A tyrosine, able both to pack and to hydrogen-bond, stands beside a stripe of leucines and isoleucines on today's target, a YlbF family regulator from Bellilinea caldifistulae.

Here is the target: MDNPILQNDTPQTNVNFLSEALQNLIDHLTHSEAFIRFRNAEQALMNDSTALDLLNQLARLQQTLKTQQRNNQPTEETLGHLRQLQLQVAEHPLIQDYEYSRETYIALIRQVNQQISQLIRLDFAALTRR

And here is our starting minibinder, 82 residues long: MTYEEKLEILEELVEEMGGGEEDFMEKFEEYAEKYKDPKKQNLAISIAISILKKFKEKGLPYDAESVLDLIEYFVEEELKNQ

Backbone model:
Amino acid sequence: MDNPILQNDTPQTNVNFLSEALQNLIDHLTHSEAFIRFRNAEQALMNDSTALDLLNQLARLQQTLKTQQRNNQPTEETLGHLRQLQLQVAEHPLIQDYEYSRETYIALIRQVNQQISQLIRLDFAALTRR
Amino acid sequence: MTYEEKLEILEELVEEMGGGEEDFMEKFEEYAEKYKDPKKQNLAISIAISILKKFKEKGLPYDAESVLDLIEYFVEEELKNQ
Repeated sequence: MDNPILQNDTPQTNVNFLSEALQNLIDHLTHSEAFIRFRNAEQALMNDSTALDLLNQLARLQQTLKTQQRNNQPTEETLGHLRQLQLQVAEHPLIQDYEYSRETYIALIRQVNQQISQLIRLDFAALTRR
Repeated sequence: MTYEEKLEILEELVEEMGGGEEDFMEKFEEYAEKYKDPKKQNLAISIAISILKKFKEKGLPYDAESVLDLIEYFVEEELKNQ
């Protein structure tokens, strides 16, 4: 008598459907070409000490700027250094590839969100005739 | 667990994921406040935590707007089934 224990109409069954749908989405995102390209670009970036040094300097300058703003201190010199460093970062090929692949992946999520909303509503509309 | 305790968990998740979504917590709280119902707010933050944990586990990048849209869709679908 296994079927009575596995009730599909309970609120817990509805939560399980939502969890399965989320897991299915996550699986498709992680196997997508856009994510794989992003992951490869991320790995290449993380293995390049010059690129990492530029990004670490950028992070430190951004933190310095944040502290100066919080303490009402002058920011002009820090902003000048930040702009120079941002130009170096913008020219680095591995950083460019990382940023491009990240934006491409985020565009995929936005497209998926738009289509999932339409598909989920159509599916549940058919189910509400029960 | 209270909504405020879950909010601390969500904030830690966002911080651990690189802090790149600097306005996510503000936008999420604005979204959750629209419900006015503590049960719905508690559901929304539980779904947000579940989604972001899965993103973190898989190293999936995100931006605040796209993940909030995803959270909203899962919250609204769950509310339709109650």

That tyrosine is the target's Tyr105. The binder lays its third and fourth helices along the stripe, and the loop between them meets the tyrosine. Every structure and every verdict on binding you will see is computed, with nothing measured. All mutations are in the binder, and each mutant is built on, and compared with, the best design so far.

## Mutant 1

We begin with p.Ser66Asn, in helix 4. The serine touches the target's Ile109 and makes a backbone hydrogen bond to Asn113. The swap is expected to reduce affinity sharply. No reliable binding arrangement emerges, perhaps because asparagine crowds this spot.

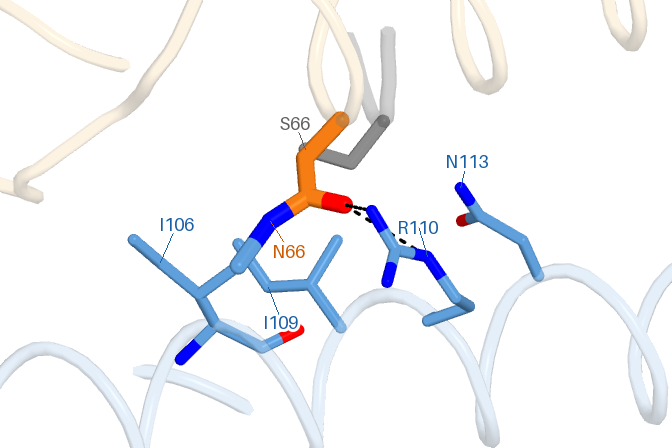
Here p.Ser66Asn appears with the old side chain gray, the new one orange, and target Ile109 and Asn113 blue. Throughout, dashed lines are the polar contacts of just the one model drawn; the text follows the consensus of the predictions, so the two can differ.

## Mutant 2

Next, p.Asn81His replaces a residue that meets the target's Asn14 through packing and a backbone hydrogen bond. Predicted affinity hardly moves, so asparagine stays. Histidine finds no lasting partner, suggesting that this contact matters little.

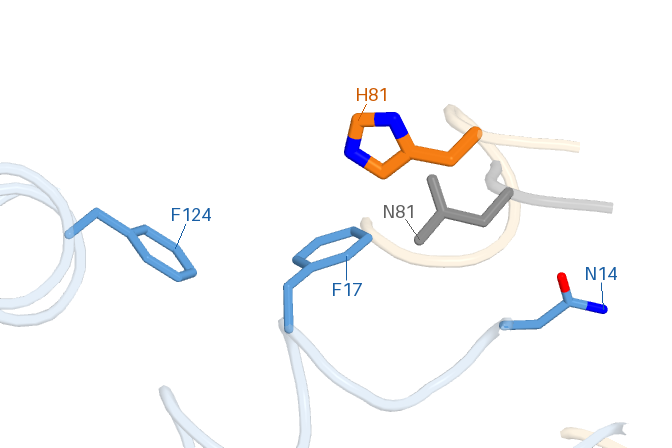
The p.Asn81His site, with target Asn14 and Phe17.

## Mutant 3

Now take p.Glu21His + p.Asp63His + p.Asp69Leu + p.Glu77Ser. Binder Glu21 and Asp63 form salt bridges with target Arg102 and Arg110, respectively; Asp69 grazes target Asn113, and Glu77 touches target Ile120. Together, these mutations are expected to reduce affinity greatly. The binder cannot be placed confidently, plausibly because the arginines lose their acidic partners.

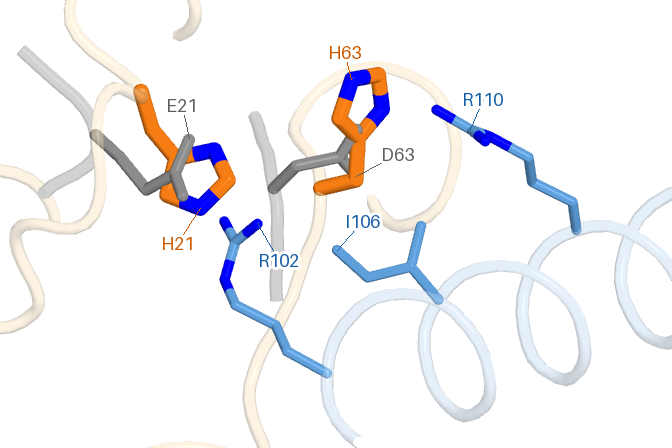
Mutations p.Asp63His and p.Glu21His, with target Arg102 and Arg110.

## Mutant 4

Consider p.Ser50Met + p.Lys54Arg + p.Lys58Glu + p.Tyr62Phe. Ser50 only brushes target Leu22, both lysines lie against target Ile26, and Tyr62 makes a backbone hydrogen bond to target Arg102. This set is expected to enhance affinity, and we carry it forward. Met50 now covers target Leu18 and Leu22, and binder Ile47 also reaches Leu18, while the other mutated positions keep their contacts. Extra hydrophobic burial may explain the gain, though no mutation is isolated.

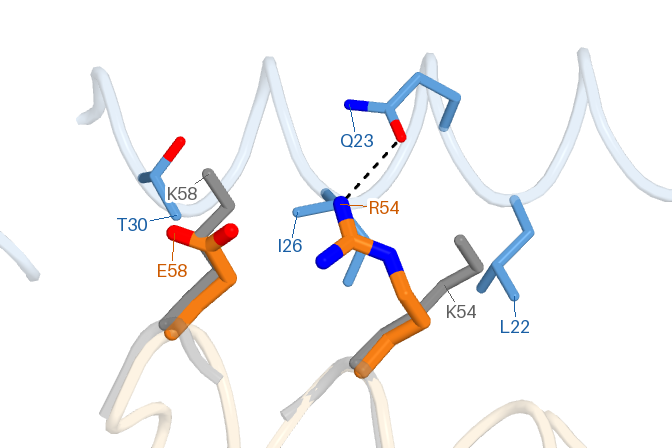
Mutations p.Lys54Arg and p.Lys58Glu, with target Gln23, Ile26 and Thr30.

## Mutant 5

In p.Glu58Tyr + p.Leu60Ile + p.Asp63Leu + p.Phe74Leu, the old residues contact, in order, the target's Thr30, Tyr105, Arg110 and Leu22, among others. The combination is expected to reduce affinity severely, and yields no trustworthy complex. Losing a salt-bridging acid while reshaping several packed side chains may be too much.

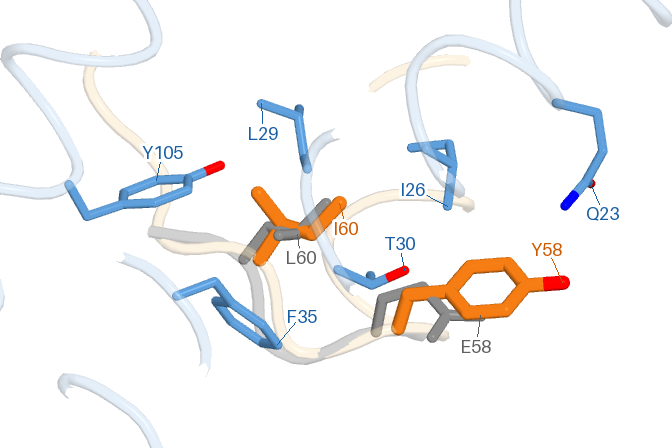
Mutations p.Leu60Ile and p.Glu58Tyr, overlaid on the earlier pose beside target Thr30 and Tyr105.

## Mutant 6

What about p.Phe55Ile? This helix 3 ring spans the target's Ile26 and Ile109. The change is expected to reduce affinity steeply. Isoleucine holds no stable contact, and binder Leu60 leaves target Thr30. Being hydrophobic is apparently insufficient without the ring's reach.

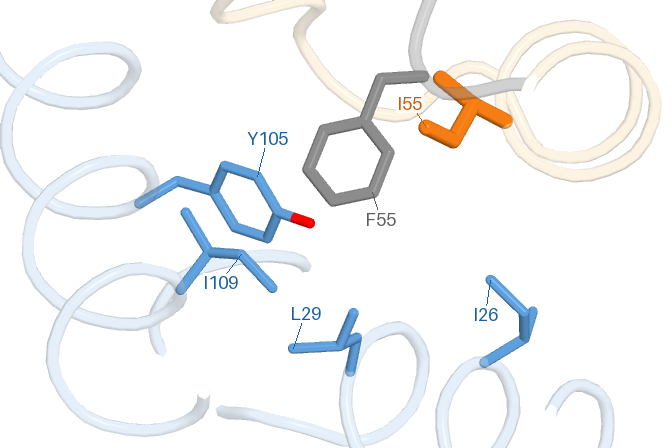
The p.Phe55Ile site, with target Ile26 and Ile109.

## Mutant 7

In the loop, p.Leu60His replaces a leucine nestled among the target's Leu29, Thr30, Phe35 and Tyr105. It is expected to enhance affinity, so we keep it. Histidine preserves that packing and adds hydrogen bonds to Thr30 and Tyr105, probably suiting a greasy pocket edged with hydroxyls. The binder also shifts, and its Arg54 gains a salt bridge to target Asp27.

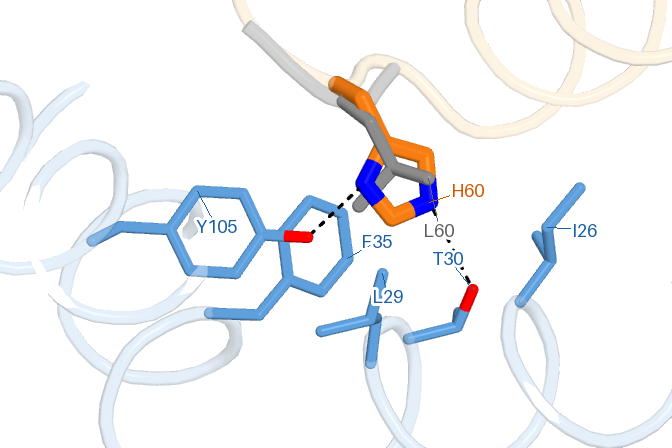
Mutation p.Leu60His among target Leu29, Thr30, Phe35 and Tyr105.

## Mutant 8

With p.Tyr73Phe, we remove the hydroxyl from a ring resting on target Ile116. Affinity is expected to stay about level, and tyrosine remains. Phenylalanine touches target Ile116 and Ile120, so the ring seems to do the work.

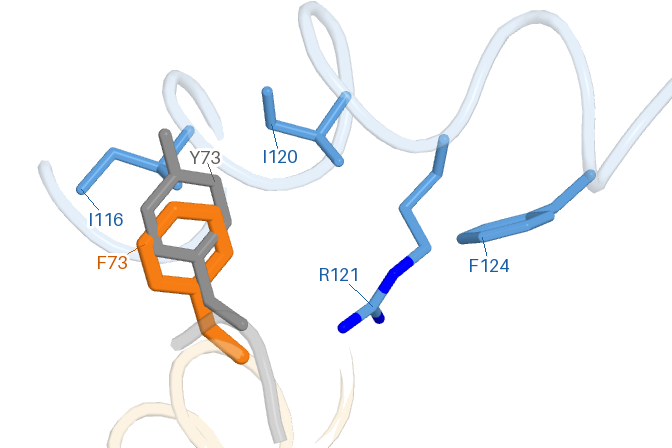
The p.Tyr73Phe site, with target Ile116 and Ile120.

## Mutant 9

Along helix 4 comes p.Ser66Arg + p.Glu72Asp + p.Glu76Thr + p.Glu78Asp. Ser66 sits against target Ile109 and Glu78 against target Leu18; the others lack regular partners. These are expected to reduce affinity strongly. Arg66 brings positive charge close to target Arg110, which loses its bridge to binder Asp63. Repulsion is a likely contributor, though not tested alone.

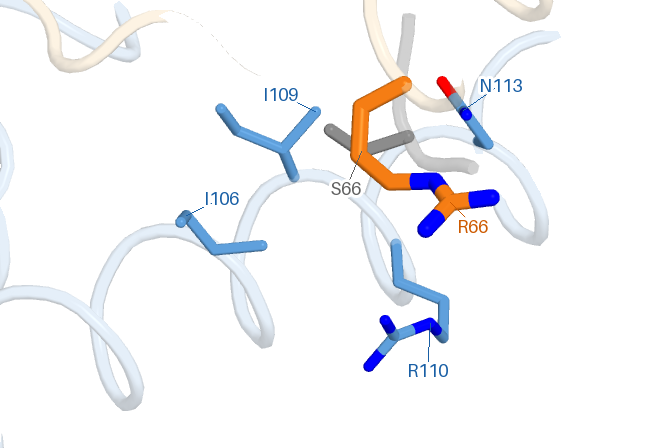
Mutation p.Ser66Arg beside target Ile109 and Arg110.

## Mutant 10

Now for p.Lys34Glu + p.Ile51Val + p.His60Leu + p.Phe74Leu. Lys34 has no persistent target contact, Ile51 touches target Leu22, His60 bonds to the pocket's hydroxyls, and Phe74 covers target Leu18, Leu22 and Leu25. The set is expected to reduce affinity. The binder moves, the histidine's hydrogen bonds vanish, and Leu74 reaches only Leu18; either loss could matter.

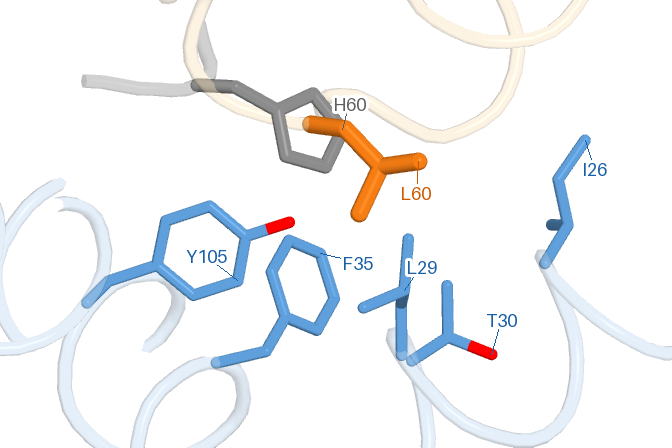
Mutation p.His60Leu beside target Thr30 and Tyr105.

## Mutant 11

With p.Arg54Leu, we replace an arginine that hydrogen-bonds to the target's Gln23, leans on Ile26 and pairs with Asp27. Leucine is expected to reduce affinity. It packs against target Leu22 and Ile26 in a shifted pose, which apparently cannot repay the lost polar contacts.

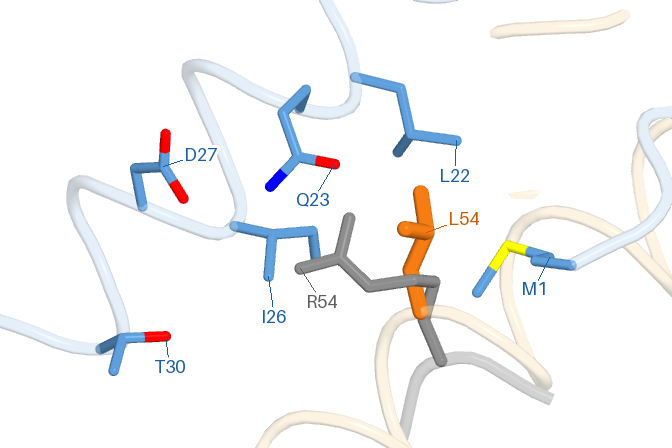
The p.Arg54Leu site, with target Gln23, Ile26 and Asp27.

## Mutant 12

Then there is p.Ser66Pro, at the serine contacting target Ile109 and Asn113. Proline is expected to enhance affinity, and joins the best design so far. It retains those contacts and adds packing against target Arg110, while the binder resettles and its Asp63 gains a bridge to target Arg102. Near a helix's start, a compact, rigid ring may steady the backbone where longer side chains fit poorly.

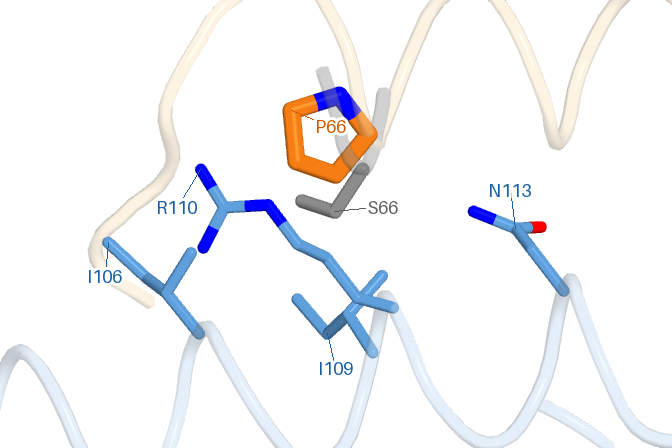
Mutation p.Ser66Pro beside target Ile109, Arg110 and Asn113.

## Mutant 13

In p.Arg54Thr, we revisit the arginine spanning target Gln23, Ile26 and Asp27. This is expected to reduce affinity greatly. Threonine keeps only Ile26, presumably being too short for Gln23 and lacking the charge for Asp27.

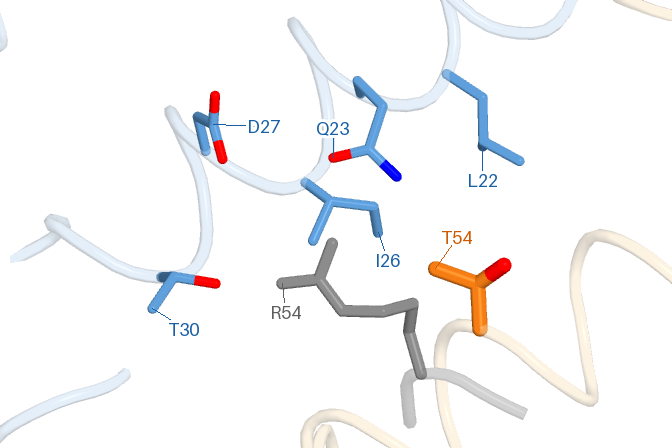
The p.Arg54Thr site, with target Gln23, Ile26 and Asp27.

## Mutant 14

Take p.Arg54Pro + p.His60Phe + p.Ala64Val + p.Glu77Leu. Arg54 pairs with target Asp27, His60 bonds to target Thr30 and Tyr105, Ala64 has no steady partner, and Glu77 skims target Ile120. The package is expected to reduce affinity drastically. No convincing pose appears; proline inside helix 3 and the missing polar bonds are both suspects.

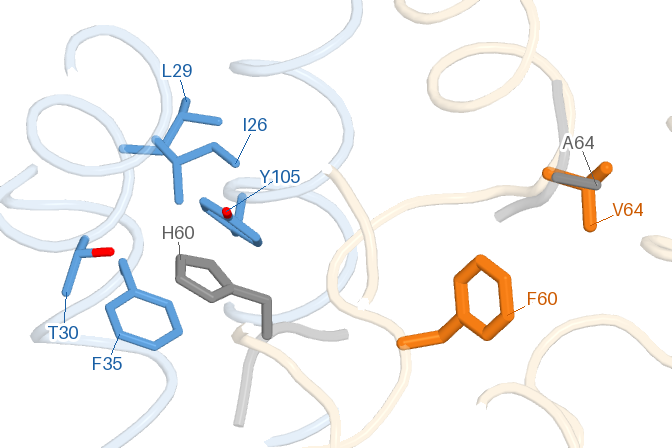
Mutations p.His60Phe and p.Ala64Val, superimposed on the earlier pose near target Phe35 and Tyr105.

## Mutant 15

Here is p.Arg54Glu + p.Glu58Met + p.Pro61Ser + p.Glu78Met. The old residues engage, respectively, the target's Asp27, Thr30, Phe38 and Asn14, among others. These mutations are expected to reduce affinity sharply, and leave the binder's placement uncertain. An acid facing Asp27 could be repelled, but we cannot separate the causes.

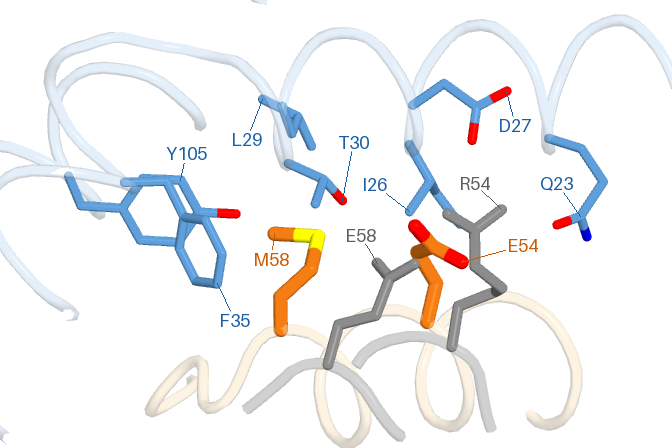
Mutations p.Arg54Glu and p.Glu58Met, laid over the earlier pose near target Asp27 and Thr30.

## Mutant 16

Now p.His60Leu comes alone, removing the hydrogen-bond partner of target Thr30 and Tyr105. The reversion is expected to reduce affinity. Leucine fills the same pocket without those bonds, and the shifted binder loses bridges to target Asp27 and Arg110. Histidine may therefore help align the wider interface.

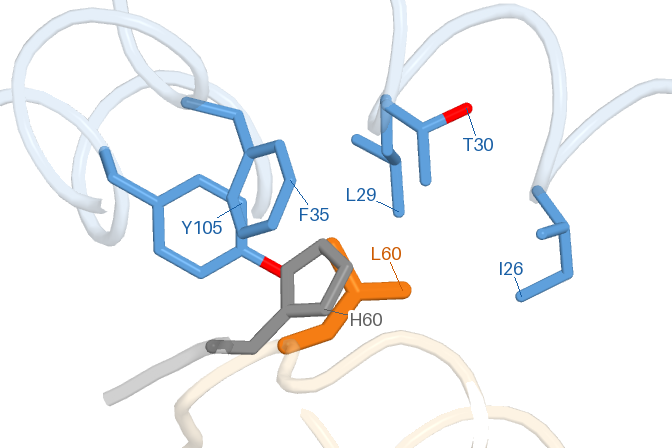
Mutation p.His60Leu among target Leu29, Thr30, Phe35 and Tyr105.

## Mutant 17

Next door, p.Pro61Thr replaces a ring tucked against the target's Phe35, Phe38, Arg102 and Tyr105. Threonine is expected to reduce affinity severely, with no dependable complex to inspect. Proline probably both shapes the loop and suits these aromatic faces.

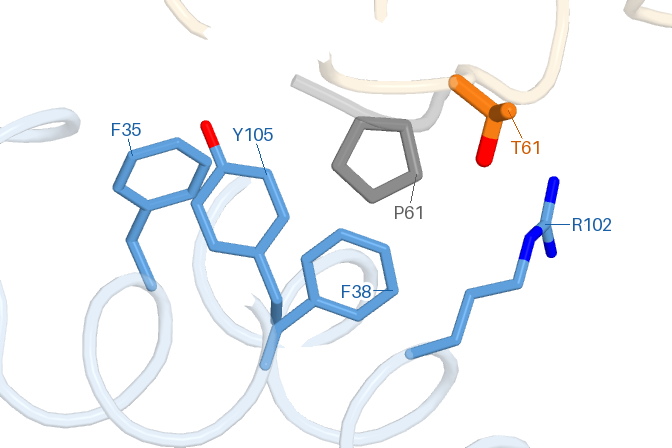
Mutation p.Pro61Thr, placed on the earlier pose beside target Phe35, Phe38 and Tyr105.

## Mutant 18

Consider p.Met50Lys + p.Phe62Ile + p.Asp63Glu + p.Phe74Tyr. Met50 touches target Leu22, Phe62 and Asp63 engage target Arg102, and Phe74 covers target Ala21 and nearby leucines. The set is expected to reduce affinity greatly. The pose shifts, Lys50 puts charge against Leu22 while bonding to target Ser19, and Tyr74 loses Ala21. Yet most contacts survive, so they do not explain so large a drop.

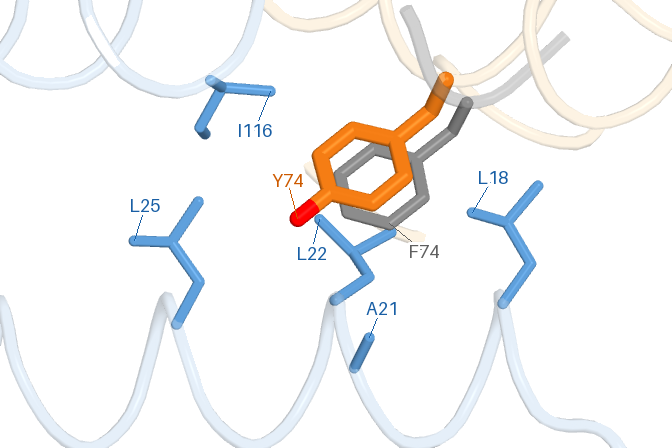
The p.Phe74Tyr site, with target Leu18, Ala21, Leu22 and Leu25.

## What this target wants

The best design overall is mutant 12: MTYEEKLEILEELVEEMGGGEEDFMEKFEEYAEKYKDPKKQNLAISIAIMILKRFKEEGHPFDAEPVLDLIEYFVEEELKNQ

It carries p.Ser50Met + p.Lys54Arg + p.Lys58Glu + p.Leu60His + p.Tyr62Phe + p.Ser66Pro, which together are expected to enhance affinity greatly over the start.

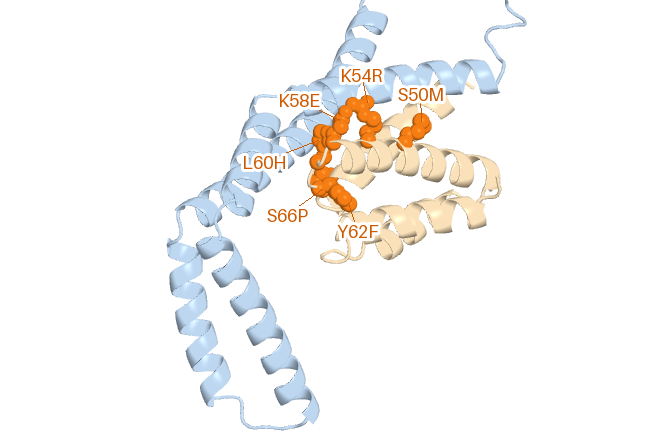
The whole final complex, with the target pale blue, the binder pale orange and the changed side chains as orange spheres.

The predictions favor broad hydrophobic coverage of the target's stripe: a large ring at binder position 55 and, on less direct evidence, Met50 and Phe74. In the binder's loop, they favor His60 bonding to target Thr30 and Tyr105, Pro61 against the aromatic cluster, and probably Asp63 pairing with target Arg102 and Arg110. On either side, they favor long, positive Arg54 for target Gln23 and Asp27, and compact Pro66 against target Ile109.

Binder positions 73 and 81 tolerate the swaps we saw. The predictions advise against shortening or neutralizing residue 54, giving up the rings at 55, 60 and 61, and putting longer or positive side chains at 66.